# Side-chain replacements in a minibinder against a nuclear transport factor 2 family protein

A tryptophan on a strand marked the binding site of the target, a bacterial nuclear transport factor 2 family protein. Around it lay a phenylalanine and loops bearing prolines and charged residues.

Target sequence: MADHDATQLIDAYCAAWSEPDPGRRREILGGVWADGGTYTDPNVHAVGLDDLLAHIGSVVARRPGARVVRTSRVDVHHGLARFAWQVVQADGTALPEGLDLAEFTGDGRIRRIVGFFGPLAKA

Starting 91-residue minibinder: QEILKTFEEGLKKLKKALSKAMKKYNYEEHKKMKPKDIDPVDLAVYEYLLKAKKAVEKLEKEAPKMSKKKKDNAVYNIDYYYSYLSQQLNN

This is the structural model for those sequences.
Amino acid sequence: MADHDATQLIDAYCAAWSEPDPGRRREILGGVWADGGTYTDPNVHAVGLDDLLAHIGSVVARRPGARVVRTSRVDVHHGLARFAWQVVQADGTALPEGLDLAEFTGDGRIRRIVGFFGPLAKA
Amino acid sequence: QEILKTFEEGLKKLKKALSKAMKKYNYEEHKKMKPKDIDPVDLAVYEYLLKAKKAVEKLEKEAPKMSKKKKDNAVYNIDYYYSYLSQQLNN
Repeated sequence: MADHDATQLIDAYCAAWSEPDPGRRREILGGVWADGGTYTDPNVHAVGLDDLLAHIGSVVARRPGARVVRTSRVDVHHGLARFAWQVVQADGTALPEGLDLAEFTGDGRIRRIVGFFGPLAKA
Repeated sequence: QEILKTFEEGLKKLKKALSKAMKKYNYEEHKKMKPKDIDPVDLAVYEYLLKAKKAVEKLEKEAPKMSKKKKDNAVYNIDYYYSYLSQQLNN
């Protein structure tokens, strides 16, 4: 998968996290999310579009007016990507960066997101 | 997984986790060093801990003046920082 195509998928993914309207959010995320695709971070494991939308909805409700912005290039190899992101609050302040791994299907959908907050640390 | 926290309980948990993480990752030692002398991986953690510390200090300073609504809105930010610290302290 070319870097440009992966970037478009990831930016749509971030746009879904930035969208306050549940119907519009479903439209955005549903356009890029694979059937049965999973989202996992330290706090949550969501399976499938409906489960993920429910989780995103709860998060968005806790941060009205905030956006999720991609803050790095999307690096891609073998259908896998990594990228960094930040939550930018309604008042313009950004929370610390997170890092995600994405896995794509052959037909250009997101099969899996694995997320971590903050930077790596030594053992 | 997700826990709806009150401002007071959330801030208490965040402060405790921050104190533990600062000890675990040598925050005070790194604070005394020039950034160029700190291993890049350690530096990234140090900068995160510094941001978390400043966020806690700001919330403590502002808390006496904060409305209940403003405190409720701050819970997300508290939880956001706490999630990383909890991740790093898990186990």

The binder's fourth helix lay across target W85, L95, P96 and F117, while its third helix followed the target loop from G118 to K122. Every structure and binding outcome described here came from computation, and none from experiment. Each trial was made from, and compared with, the best design so far, called the template.

## Trial 1: K51S

Binder K51, in the third helix, had no steady target contact before its replacement with serine. Predicted binding was weaker, and the variant could not be placed reliably on the target. The contacts did not explain this, although serine's lower preference for helices may have contributed.

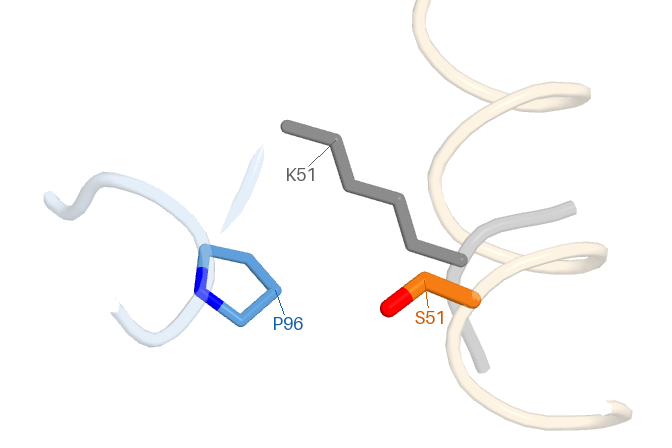
K51S near target P96, with the old side chain in gray, the new one in orange and the target in blue. These views use one predicted model apiece and draw its polar contacts as dashes; the text follows the consensus of the predictions, so the two can differ.

## Trial 2: Q87E

Glutamate replaced binder Q87, a fourth-helix residue that rested against target P42 and hydrogen-bonded to the backbone of F117. The result was weaker predicted binding, with an uncertain pose. Glutamate lacks the amide's hydrogen-bond donor, and its charge may have suited this nonpolar neighborhood poorly.

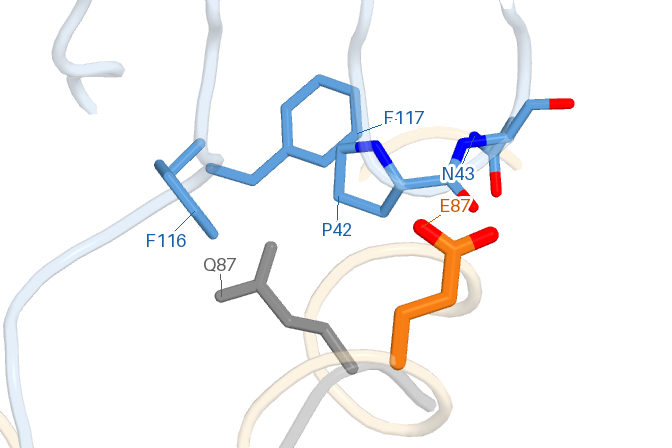
Q87E, overlaid on the template's pose, near target P42, N43 and F117.

## Trial 3: S83N

One turn earlier, binder S83 hydrogen-bonded to target N43 and touched F117. With asparagine in its place, predicted binding weakened. No dependable complex emerged, perhaps because the longer, polar amide fitted badly beside the phenylalanine ring.

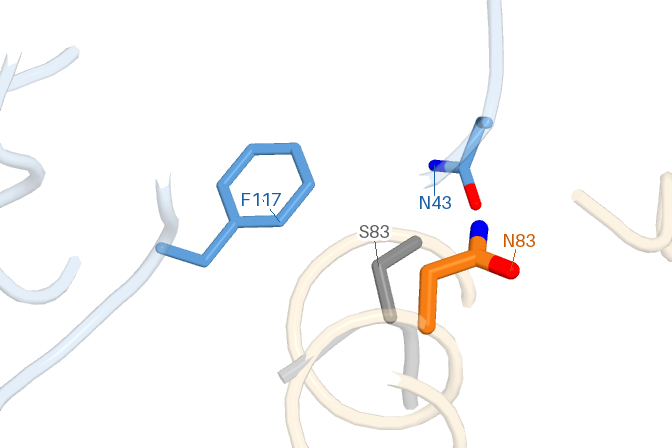
S83N, overlaid on the template's pose, beside target N43 and F117.

## Trial 4: D79Q and Y81N

These fourth-helix replacements altered binder D79, which formed a salt bridge with target R62, and binder Y81, which lay against target P96. Together they weakened predicted binding and left the pose unresolved. Aromatic rings pack well on proline, so losing one was a plausible cost, but the trial did not separate the two effects.

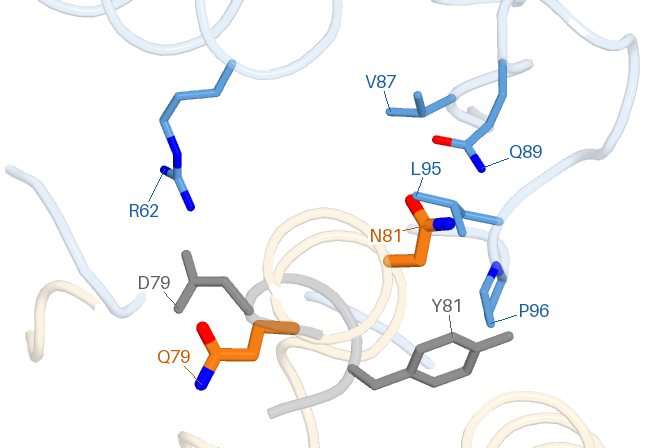
D79Q and Y81N, overlaid on the template's pose, with target R62, L95 and P96.

## Trial 5: D39L and V41A

Binder D39, in a loop, paired with target K122, while binder V41, in the third helix, touched target A121 and K122. When they became leucine and alanine, predicted binding was weaker. The new contacts could not be established; losing the charge pair, the valine's bulk or both may have mattered.

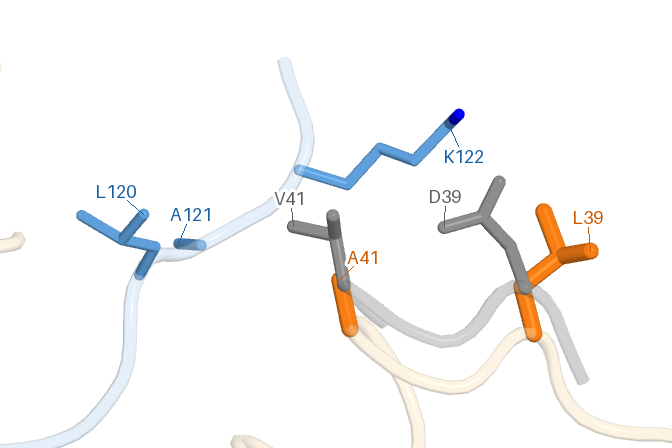
D39L and V41A beside target L120, A121 and K122.

## Trial 6: S83T

Threonine added a methyl group to binder S83, the neighbor of target N43 and F117. Predicted binding was stronger, and this variant became the template.

T83 nestled against target P42 and F117. Elsewhere, binder Y81 reached target L95, and binder Q1 eased away from target N43. Unlike asparagine, threonine offered extra nonpolar surface while staying short and keeping a hydroxyl, which probably suited the space between the two rings.

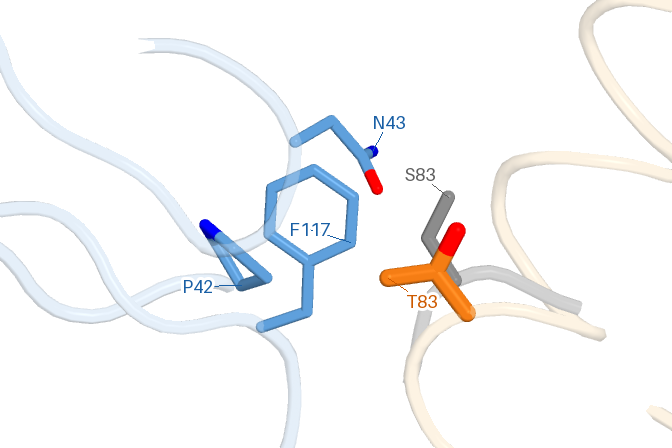
S83T among target P42, N43 and F117.

## Trial 7: Q87R

In the new template, binder Q87 only grazed target P42. Its replacement with arginine made predicted binding far weaker, and no trustworthy pose was found. Since both charges had fared poorly here, the position seemed to prefer a neutral side chain, though so faint a contact did not explain the size of the loss.

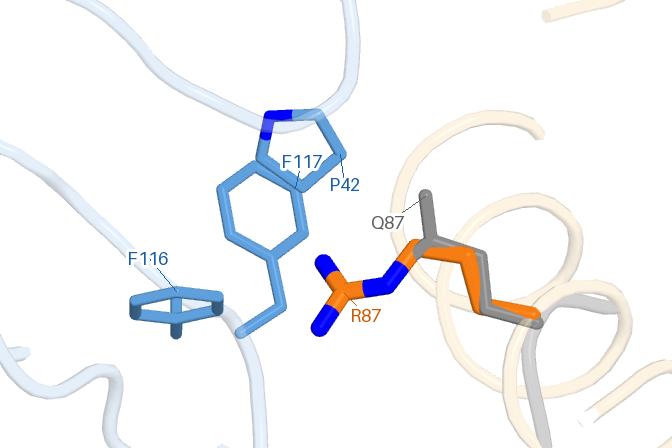
Q87R, overlaid on the template's pose, near target P42, F116 and F117.

## Trial 8: Q1N and N73F

Binder Q1, at the chain's start, brushed target N43, and binder N73, in the fourth helix, brushed target R62. They became asparagine and phenylalanine, respectively. Predicted binding was much weaker, and the binder's placement was uncertain. A bulky ring may have been awkward at this arginine-lined edge, but neither replacement was tested alone.

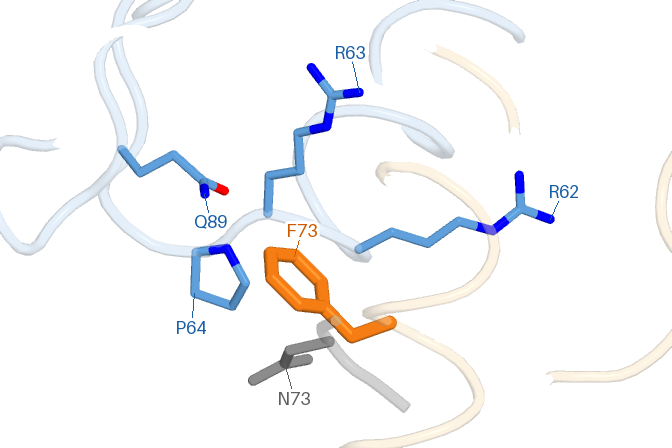
N73F near target R62, R63, P64 and Q89.

## Trial 9: D79Q

Binder D79, by now only lightly touching target N43 and R62, was replaced with glutamine on its own. This gave far stronger predicted binding and was carried forward.

Q79 settled against target N43, as did binder I3. Binder K51 gained a hydrogen bond to the backbone of target A94, and binder N73 met target R62. A longer, neutral amide probably matched N43 better than a carboxylate, which is costly to strip of water. The result cast suspicion on Y81N in trial 4, although that variant also lacked T83.

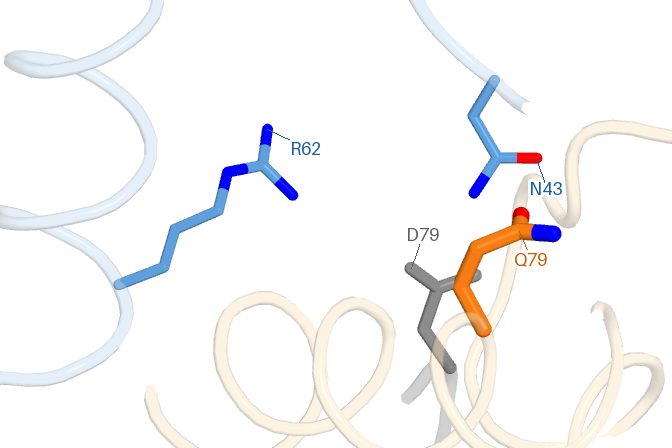
D79Q beside target N43 and R62.

## Trial 10: Y80W

Tryptophan replaced binder Y80, which sat among target W85, L95, P96 and F117 and hydrogen-bonded to the P96 backbone. Predicted binding was essentially unchanged, so the template kept tyrosine.

W80 still touched target W85, L95 and F117 but gave up the P96 interactions. Binder Y76 shifted from target R62 to L95, and binder N77 lost a hydrogen bond to target R63. The larger ring's surface may have offset these losses.

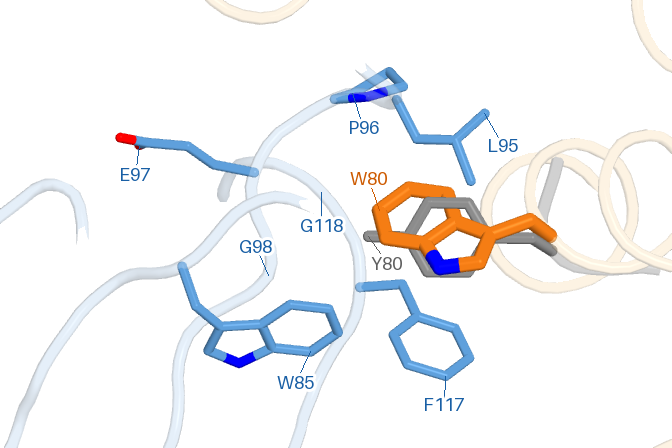
Y80W among target W85, L95, P96 and F117.

## Trial 11: N77E and Y81F

Binder N77 hydrogen-bonded to target R63 and Q89 and touched L95; a turn along the fourth helix, binder Y81 covered target L95 and P96. Replacing them with glutamate and phenylalanine strengthened predicted binding, and both entered the template.

E77 retained only the L95 contact, F81 still covered L95 and P96, and binder K51 lost its bond to target A94. A more hydrophobic ring or an acid near the target's arginines could have helped, but this trial could not assign the credit.

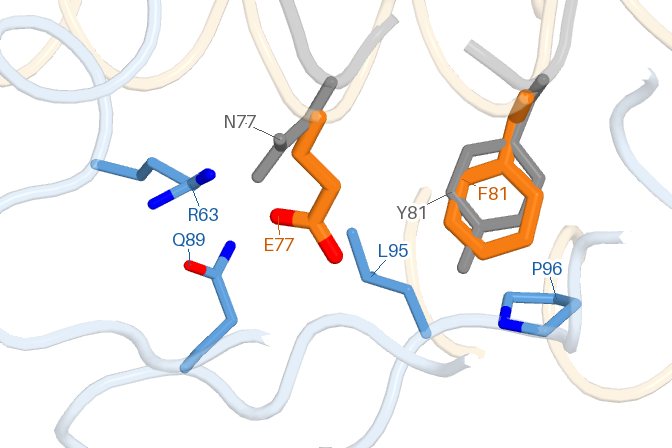
N77E and Y81F with target R63, Q89, L95 and P96.

## Trial 12: F81Y

Binder F81, lying on target L95 and P96, was returned to tyrosine while E77 stayed. Weaker predicted binding followed. Y81 touched P96 alone, while binder N73 moved from target R62 to P64 and binder Y76 reached target V87. This isolated a preference for phenylalanine in the presence of E77, probably because a hydroxyl was unwelcome on the nonpolar patch.

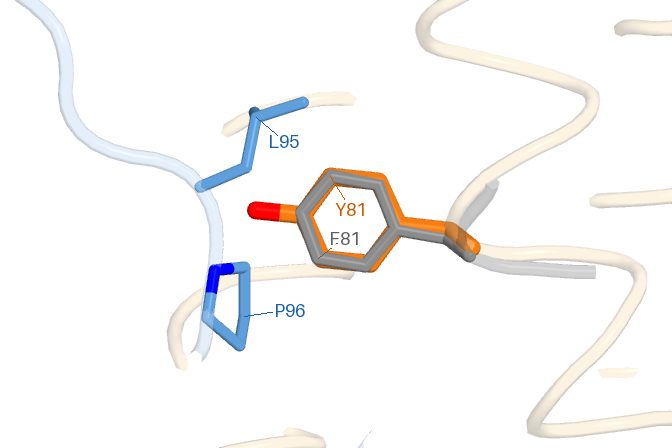
F81Y against target L95 and P96.

## Trial 13: D39W and Q79E

Tryptophan replaced binder D39, the salt-bridge partner of target K122, and glutamate replaced binder Q79, which now just skimmed target N43. Predicted binding became far weaker.

W39 found no lasting contact, whereas E79 formed a salt bridge with target R62. Binder N73 traded target R62 for P64, and binder F81 and T83 lost their packing against target L95 and N43, respectively. Either replacement could have been responsible, and the new salt bridge evidently did not compensate.

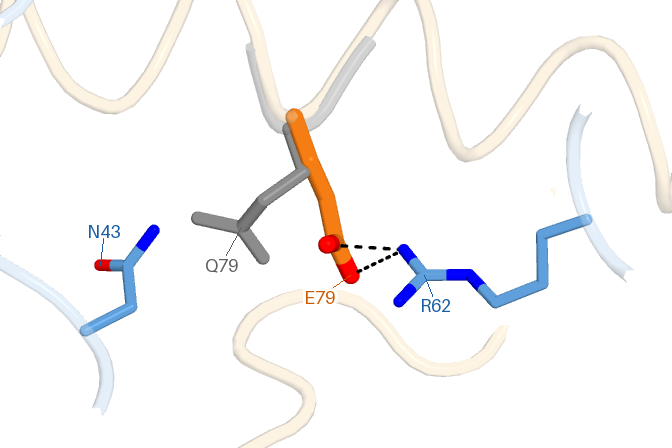
Q79E beside target N43 and R62.

## Trial 14: K51Q and F81Y

Binder K51 now leaned on target P96, and binder F81 on target L95 and P96. With glutamine and tyrosine in their places, predicted binding was much weaker, and the complex had no reliable arrangement. F81Y alone had cost less, suggesting that losing lysine's long chain or charge added to the penalty.

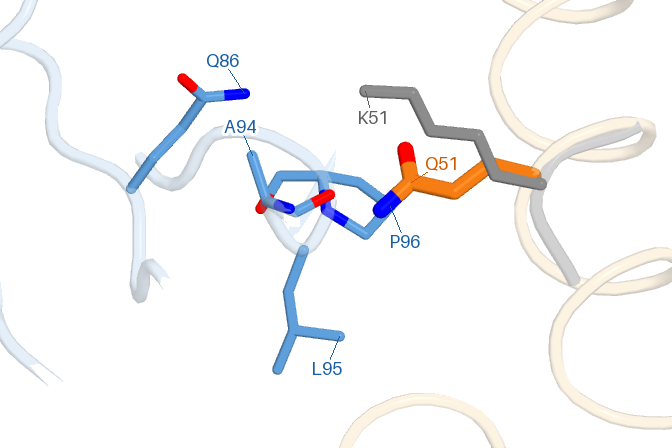
K51Q, overlaid on the template's pose, near target A94, L95 and P96.

## Trial 15: V75W

Binder V75, a fourth-helix residue that scarcely reached target R62, became tryptophan. The variant showed far weaker predicted binding.

W75 lay against R62, binder N73 switched from that arginine to target P64, and binder Y76 gained target V87 and L95. The salt bridge from binder K58 to target D91 disappeared, as did the packing of binder T83 against target N43. The large ring may have won its contact by shifting the rest of the interface.

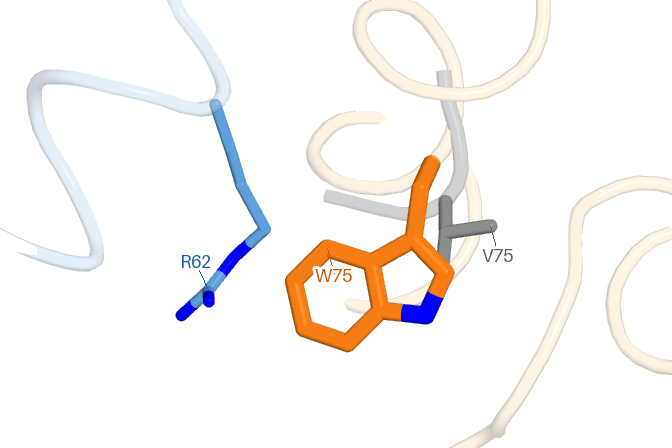
V75W beside target R62.

## Trial 16: A44W

In the third helix, binder A44 rested its methyl group on target P119. Tryptophan here left predicted binding far weaker. W44 touched the same proline and no other contacts changed, so they offered no explanation. The ring may simply have been too large for a close approach to the loop.

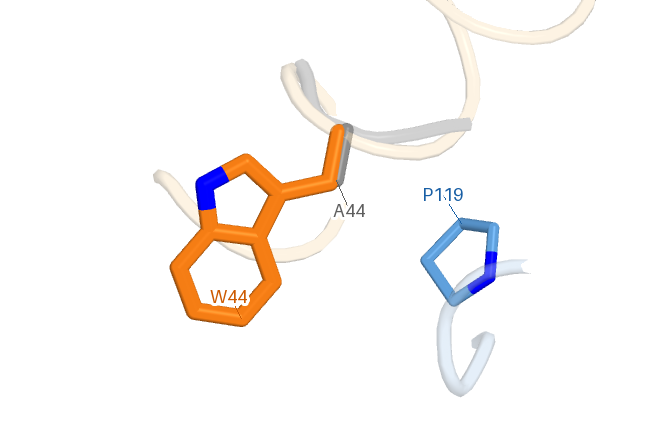
A44W against target P119.

## Trial 17: Y80A

Alanine replaced binder Y80, whose ring met target W85, L95, P96 and F117 and whose hydroxyl bonded to the P96 backbone. Predicted binding weakened greatly, and no credible pose remained. Because tryptophan had been tolerated without that hydrogen bond, the missing aromatic bulk was the likelier cause.

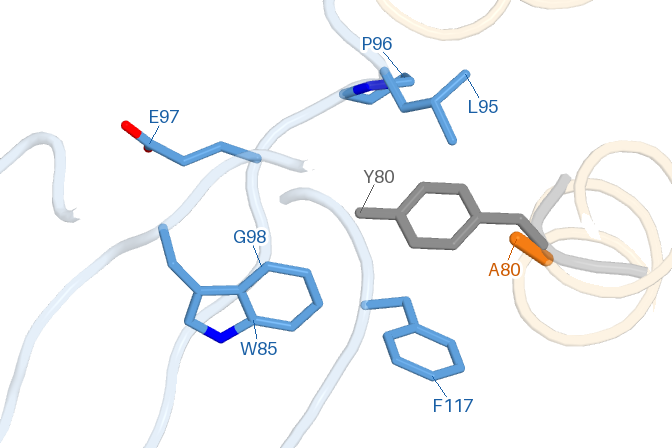
Y80A, overlaid on the template's pose, among target W85, L95, P96 and F117.

## The final design

The best design was that of trial 11, carrying N77E, D79Q, Y81F and S83T, all in the fourth helix. Its predicted binding was far stronger than the starting design's, and its interface was modelled with confidence.

Final sequence: QEILKTFEEGLKKLKKALSKAMKKYNYEEHKKMKPKDIDPVDLAVYEYLLKAKKAVEKLEKEAPKMSKKKKDNAVYEIQYFYTYLSQQLNN

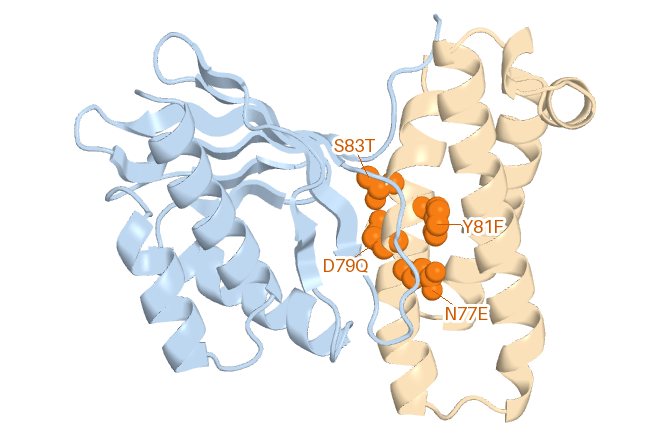
The final complex, with the target in pale blue, the binder in pale orange and the side chains that differ from the start as orange spheres.

## What the predictions favored

At the center, the predictions favored a large aromatic residue at binder position 80, tyrosine or tryptophan, against target W85, L95 and F117. Phenylalanine was preferred at 81, over target L95 and P96. Near target N43, they favored neutral glutamine at 79 and compact threonine at 83, which in the final model hydrogen-bonded to N43 while touching P42 and F117. Binder E77 was compatible with this arrangement, but its own contribution was not established.

Other binder rings framed this center: Y76 on target V59, R62 and R63, Y48 on target P96, G118 and P119, and Y84 along target F117 to P119. None was replaced, so their importance was inferred from contacts alone. At the edges, binder D39 and D42 paired with target K122, binder K58 paired with target D91, and binder Y25, V41 and V45 covered target A121.

The predictions also favored keeping the binder's small A44, modestly sized V75, long basic K51 and neutral Q87, even where their contacts looked minor. They argued against tryptophan at 44 or 75, either charge at 87, serine at 51, asparagine at 83 and removal of the ring at 80.